Designing a nanobody against a DUF1127 protein

A lone histidine stands out among the hydrophobic, polar and charged residues of a mostly helical site on the target, a DUF1127 domain-containing protein from Roseobacteraceae.

Target sequence: MAHALSNTSIGFGPNSSVSKLVTAFKTARARRAIFAQTYSELASLNDRELADIGVARSNIRAIAKKHAESAL

Starting nanobody: QVQLQESGGGLVQAGGSLRLSCAASGNIDSIKTMGWYRQAPGKERELVAGITSSGRTNYADSVKGRFTISRDNAKNTVYLQMNSLKPEDTAVYYCAVGLLLGSSRPSGLTYWGQGTQVTVSS

Predicted structure:
């Protein structure tokens, strides 16, 4: 993506191709951070605590991914 | 984008009862745990009661035996029945929902209501 972009007069502005790319990267970084925190919190729970919230340990990664996608 | 609608607060005499309600709407897919926090003037916000999607409950020691939390999963609504109220229960009560509820501070996974005032007069 960045490899294909010019950074001169056409690519700057609120709705430019460069602005949209920067926004997408910022969004992706934020989503990854939420994923990492959610995963860590769920992984620290014992089996009883996971069962209490209806989460199988094998599904922690998928749930953390879905949560990170929904939070932004 | 979860919206919370709280109701049921007010003024009541010591020994009385109130029932708080909180309905969640919007992007509710990740709501697994619901509960209530409270904050009295000059004090930190504290967990009062929580209930998981399996129905397991957790209560602060100060309210055990007097307060009962319940939920209606079809309505995405949590309730707090508060009996035998004491002046010490006077606080703003906040509905909280999300994946996990912390003991004294919200995790980044928690959505909050605006709060409802409960005042218990002697």
């Amino acid at each position: 993506m960045a490899h294909a972009l010019s950074n001169t007069s056409i690519g700057f502005g609120p709705n430019s191709s460069v602005s949209k790319l920067v926004t997408a990267f910022k969004t992706a970084r934020a989503r990854r951070a939420i994923f990492a925190q959610t995963y860590s919190e769920l992984a620290s729970l014992n089996d009883r605590e996971l069962a209490d919230i209806g989460v199988a340990r094998s599904n922690i990664r998928a749930i953390a991914k879905k949560h990170a996608e929904s939070a932004l | 984008q979860v919206q919370l609608q709280e109701s049921g607060g007010g003024l009541v005499q010591a020994g009385g009862s109130l029932r708080l309600s909180c309905a969640a709407s919007g992007n509710i897919d990740s709501i697994k745990t619901m509960g209530w926090y409270r904050q009295a003037p000059g004090k930190e916000r504290e967990l009062v009661a929580g209930i998981t999607s399996s129905g397991r409950t957790n209560y602060a020691d100060s309210v055990k035996g007097r307060f009962t939390i319940s939920r209606d999963n079809a309505k995405n609504t949590v309730y707090l029945q508060m009996n035998s109220l004491k002046p010490e229960d006077t606080a703003v009560y906040y509905c909280a929902v999300g994946l996990l509820l912390g003991s004294s501070r919200p995790s980044g996974l928690t959505y909050w209501g605006q709060g409802t005032q409960v005042t218990v007069s002697s």

All structures and binding changes here are computed, not measured. Residues are numbered sequentially along each chain, without an antibody scheme. Every mutation is in the binder and is made on the baseline, the best design so far.

Problem: How do N27->E, S54->R and L99->P affect complex formation?

Solution: It is predicted to be favoured, and this mutant becomes the baseline. The starting nanobody has no reliable placement. Now E27 in CDR1 rests on target S70, R54 in CDR2 forms a backbone-to-backbone hydrogen bond with target D52, and P99 in CDR3 meets target T38 and H67. Proline may stiffen the loop, but its contribution is not isolated.

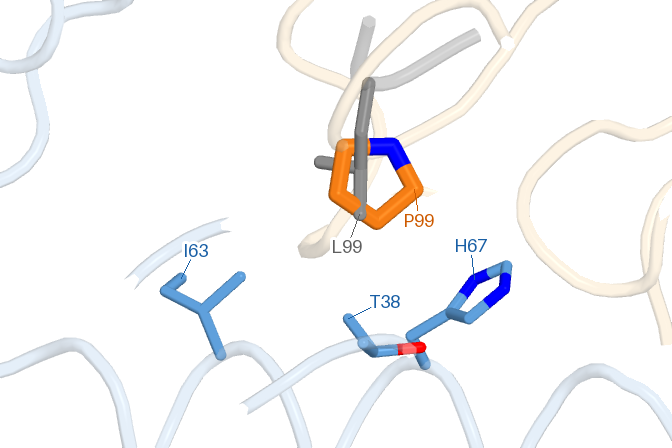
L99->P, with the old side chain gray, the new one orange, and target T38, I63 and H67 blue. Here and below, any dashes link polar atoms that lie close in one sampled model; the discussion ignores those that don't recur across predictions.

Problem: Do S53->F and L109->N make a better or a worse binder?

Solution: A worse one, by prediction, with no dependable pose. In the baseline, S53 hydrogen-bonds to the backbone of target I53, while L109 lies against target T38. Losing either the hydroxyl or the hydrophobic packing could be responsible.

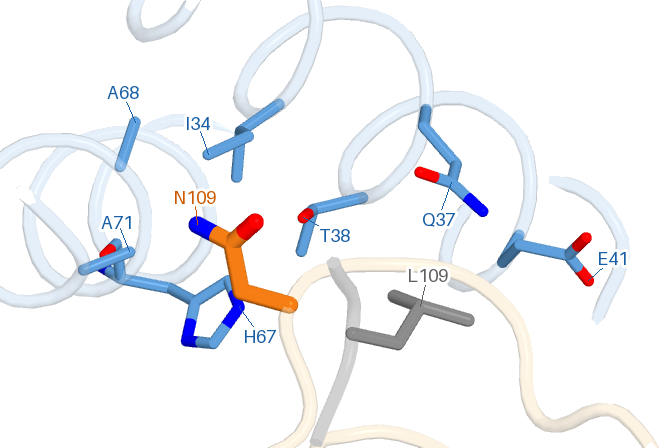
L109->N, overlaid on the baseline pose near target Q37, T38 and H67.

Problem: Do D29->P, S30->R and L109->Q strengthen, weaken or preserve binding?

Solution: They weaken it greatly, by this estimate, and placement becomes uncertain. Proline removes the salt bridge from D29 to target K66. Arginine brings bulk and positive charge where S30 fits against target K66 and H67, so repulsion may contribute.

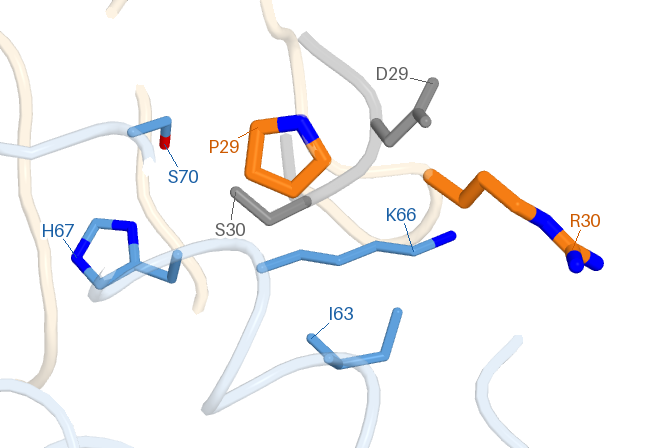
S30->R and D29->P, overlaid on the baseline pose near target K66 and H67.

Problem: Do T52->S, R54->T and S107->V give stronger binding than the baseline?

Solution: No, predicted binding weakens sharply, and no clear pose emerges. T52 contacts target D52 and I53, packing that serine's missing methyl might reduce. Branched threonine might disturb R54's backbone bond to target D52, while S107 only grazes target Q37.

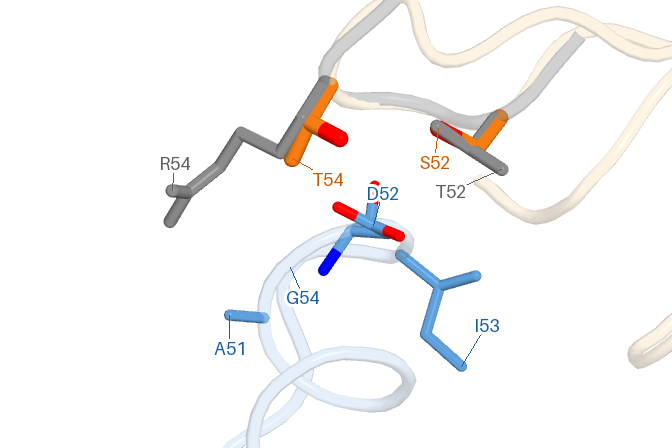
R54->T and T52->S, overlaid on the baseline pose near target D52 and I53.

Problem: Would you expect K32->F and Y111->F to destabilise the complex?

Solution: Yes, the modelled complex is severely destabilised and loses its defined arrangement. K32 lies against target V55, where a rigid ring may fit poorly. Y111 hydrogen-bonds to target S70 and the backbone of H67 and A71, which a phenylalanine side chain cannot do.

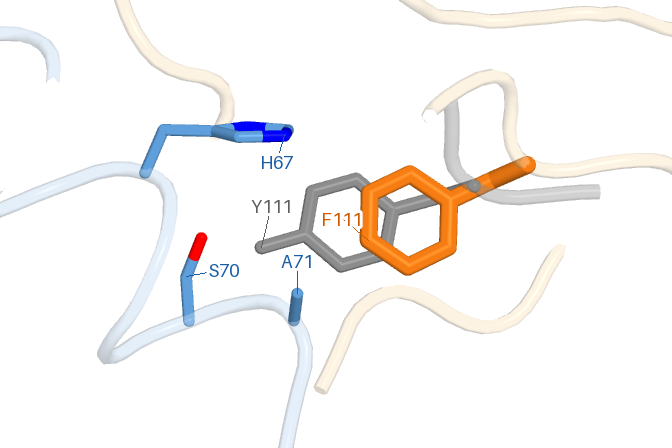
Y111->F beside target H67, S70 and A71.

Problem: What is the expected outcome of R54->K and L101->P?

Solution: Improved binding is expected, and both mutations are kept. L101 has no lasting contact, whereas P101 reaches the hydrophobic target residues L45 and I53, taking them over from binder L100. K54 retains the backbone bond to target D52 and adds contact with G54. Binder Q1 gains a backbone bond to target S70, although Y111 stops packing there.

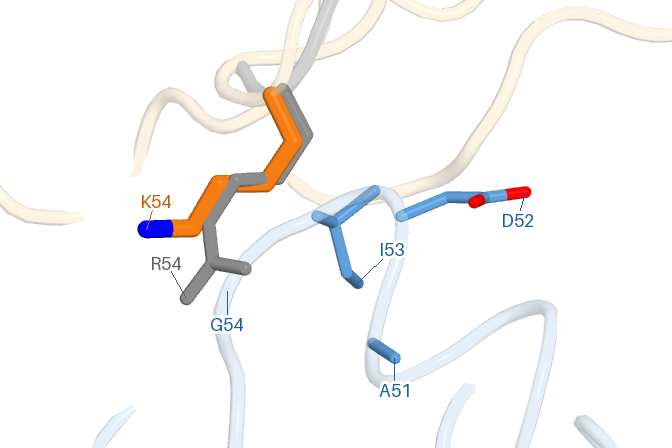
R54->K beside target D52, I53 and G54.

Problem: How do T33->S, L100->F and Y111->H affect complex formation?

Solution: It is predicted to be strongly disfavoured, with no trustworthy pose. In the baseline, T33 only brushes target I53, L100 sits against target E41 and L42, and Y111 bonds to target S70 and A71. Reshaping several contacts together may be too disruptive.

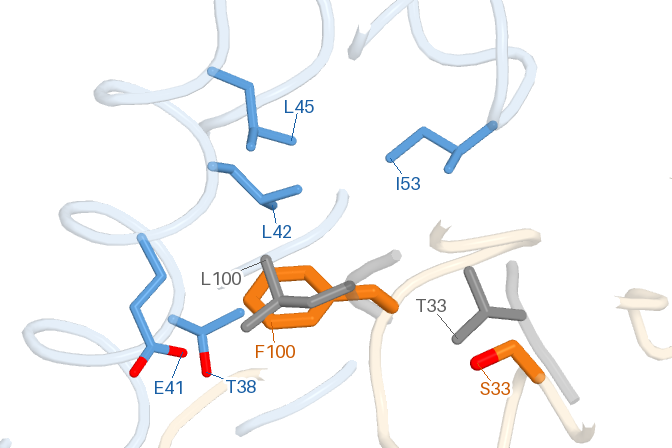
L100->F and T33->S near target E41, L42 and I53.

Problem: Do K54->R and L100->F make a better or a worse binder?

Solution: A far worse one in the model, which cannot place it reliably. Arginine at position 54 supports the bond to target D52 in an earlier baseline. Suspicion therefore falls on the larger ring beside target E41 and L42, at least in this setting.

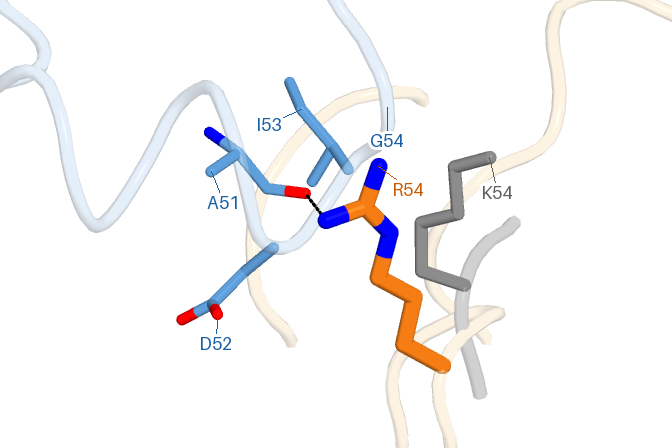
K54->R near target A51, D52 and G54.

Problem: Do S30->W and P99->S strengthen, weaken or preserve binding?

Solution: They weaken it greatly, by this estimate, leaving the pose unresolved. Tryptophan may crowd the spot where S30 meets target K66 and H67. Serine may loosen the loop where P99 meets target T38 and H67.

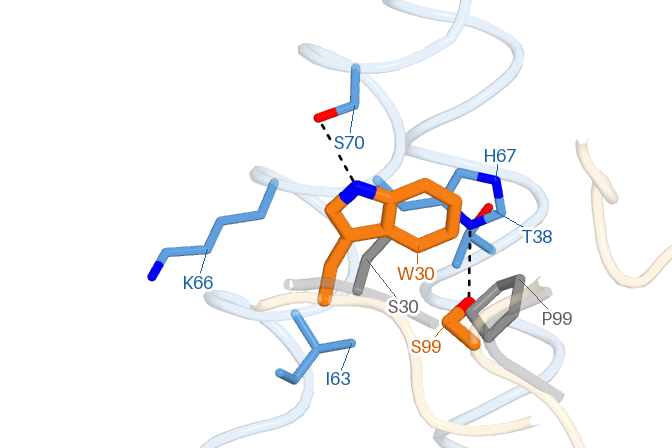
S30->W and P99->S near target T38, K66 and H67.

Problem: Do K54->R and Y111->H give stronger binding than the baseline?

Solution: Yes, stronger binding is predicted, and both carry forward. R54 keeps lysine's contacts with target D52 and G54. H111 stays against target H67 and A71 but gives up tyrosine's hydrogen bonds. These contacts do not explain the gain.

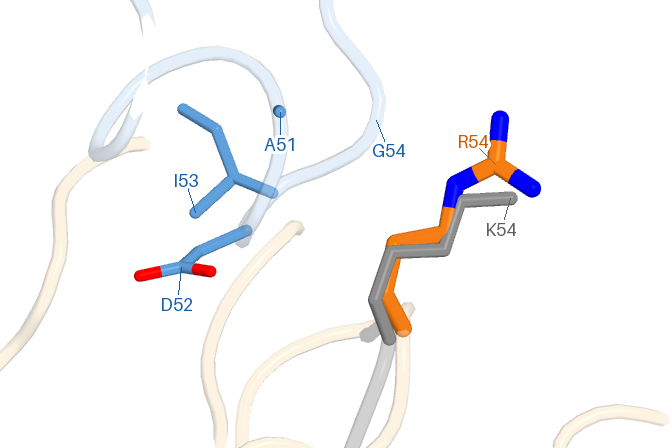
K54->R beside target D52, I53 and G54.

Problem: Would you expect E27->L, K32->W and T52->K to destabilise the complex?

Solution: Yes, severe destabilisation is predicted, without a settled pose. K32 nestles among target I53, V55 and I63, where tryptophan may be too large. Lysine removes the T52 hydroxyl that bonds to the backbone of target D52, and leucine replaces a charged neighbour of target S70.

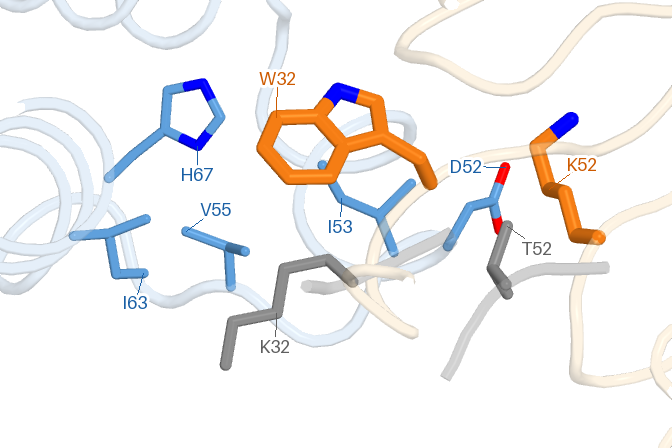
T52->K and K32->W near target D52, I53, V55 and I63.

Problem: What is the expected outcome of E27->N and K32->N?

Solution: Much diminished binding is expected. N27 still touches target S70, but N32 keeps only target I53, losing V55 and I63. Binder R54 also loses its backbone bond to target D52. Lysine's long hydrocarbon stem seems to suit this hydrophobic patch better than a short amide.

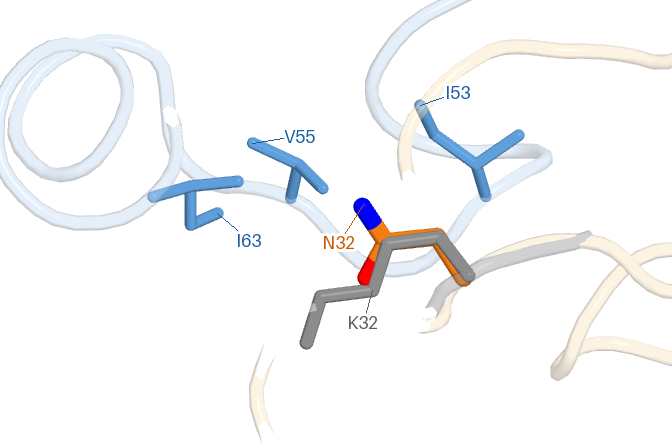
K32->N beside target I53, V55 and I63.

Problem: How do E27->N, S104->T and H111->Y affect complex formation?

Solution: It is predicted to be disfavoured. N27 keeps contact with target S70, position 104 has no steady partner either way, and Y111 regains hydrogen bonds to target S70 and A71. The contacts leave the decline unexplained.

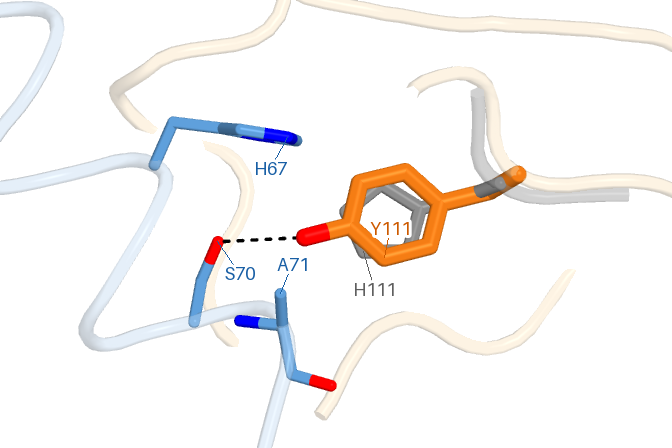
H111->Y beside target H67, S70 and A71.

Problem: Do S53->T and L100->F make a better or a worse binder?

Solution: A far worse one, by prediction, with no convincing placement. Threonine's extra methyl may hinder the bond that S53 makes to the backbone of target I53. Phenylalanine may also disturb leucine's fit against target E41 and L42.

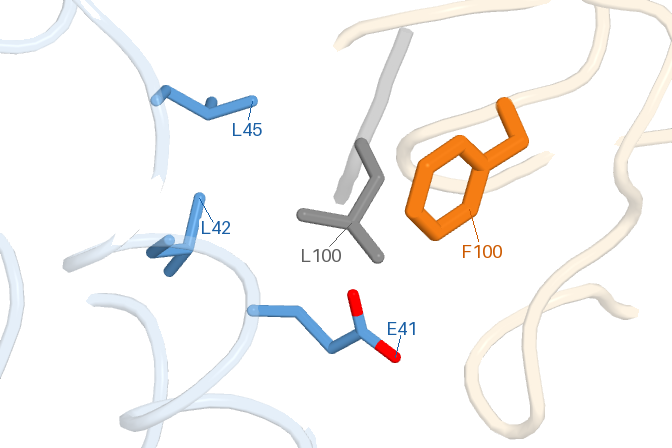
L100->F, overlaid on the baseline pose near target E41, L42 and L45.

Problem: Do E27->Q, S30->N and L109->F strengthen, weaken or preserve binding?

Solution: They weaken it sharply, by this estimate, and the pose becomes doubtful. Glutamine removes a charge beside target S70. The other mutations add bulk where S30 meets target K66 and H67 and where L109 meets target Q37 and T38, possibly crowding both spots.

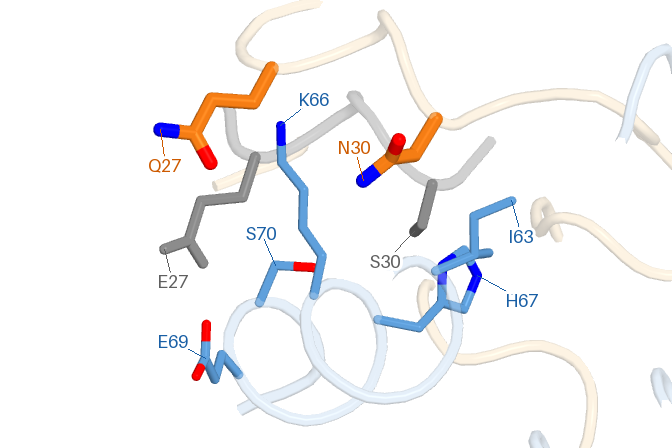
S30->N and E27->Q near target K66, H67 and S70.

Problem: Do S53->T and L100->K give stronger binding than the baseline?

Solution: No, computed binding is far weaker. T53 touches target I53 but lacks serine's hydrogen bond. K100 keeps target E41 and loses L42, with no salt bridge to compensate. Binder Q1 also loses its backbone bond to target S70.

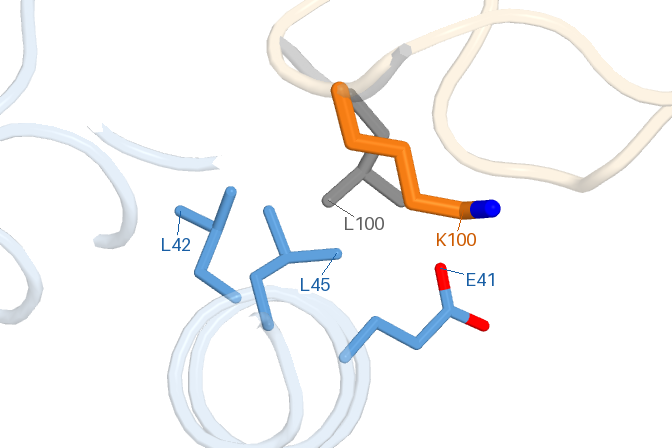
L100->K beside target E41, L42 and L45.

Problem: Would you expect L100->F and T110->F to destabilise the complex?

Solution: No, the complex is predicted to be stabilised, and both are kept. F100 retains target E41 but loses L42, while binder L109 gains target I34. Position 110 makes no steady contact before or after. Since L100->F fares badly with other partners, F110 may help indirectly by reshaping CDR3, though it is never tested alone.

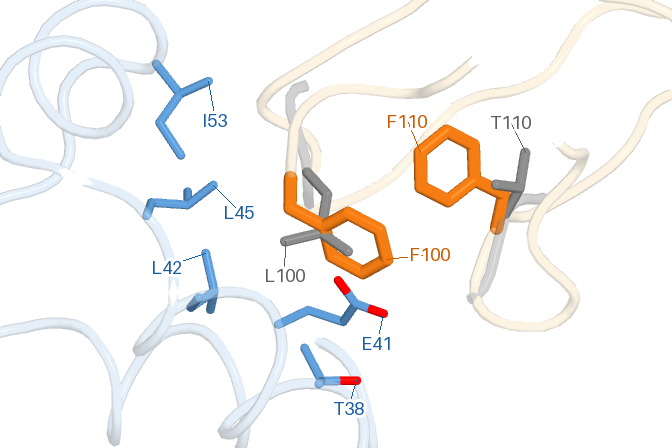
L100->F and T110->F, with target T38, E41, L42 and L45.

This last mutant is the best design overall, predicted to bind far better than the start and with a confidently modelled interface: QVQLQESGGGLVQAGGSLRLSCAASGEIDSIKTMGWYRQAPGKERELVAGITSRGRTNYADSVKGRFTISRDNAKNTVYLQMNSLKPEDTAVYYCAVGPFPGSSRPSGLFHWGQGTQVTVSS

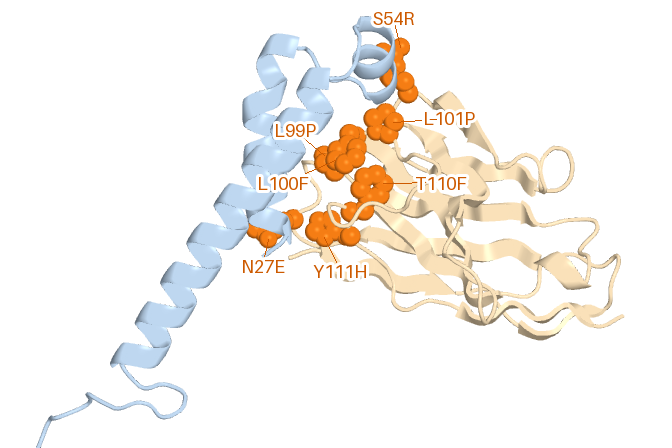
The final complex, with the target pale blue, the binder pale orange and side chains changed from the start as orange spheres.

The predictions favour a binder that engages this target with all three loops. In CDR1, they favour E27 against target S70, a small S30 beside target K66 and H67, and the long, flexible K32 across target I53 and V55. In CDR2, the hydroxyls of T52 and S53 and the backbone of R54 bond to the target backbone at D52 and I53, while R56 forms a salt bridge with D52.

In CDR3, they favour P99 against target T38 and H67, P101 against target L45 and I53, and the aliphatic L109 near target I34 and Q37. Binder H111 and Q1 hold the region around target S70. Position 100 suits leucine, with phenylalanine favoured only alongside F110.

The predictions argue against bulk at binder position 30, rings or a short amide at 32, larger replacements for S53, and polar or aromatic replacements for L109. Because every mutant combines mutations, each of these preferences remains an inference.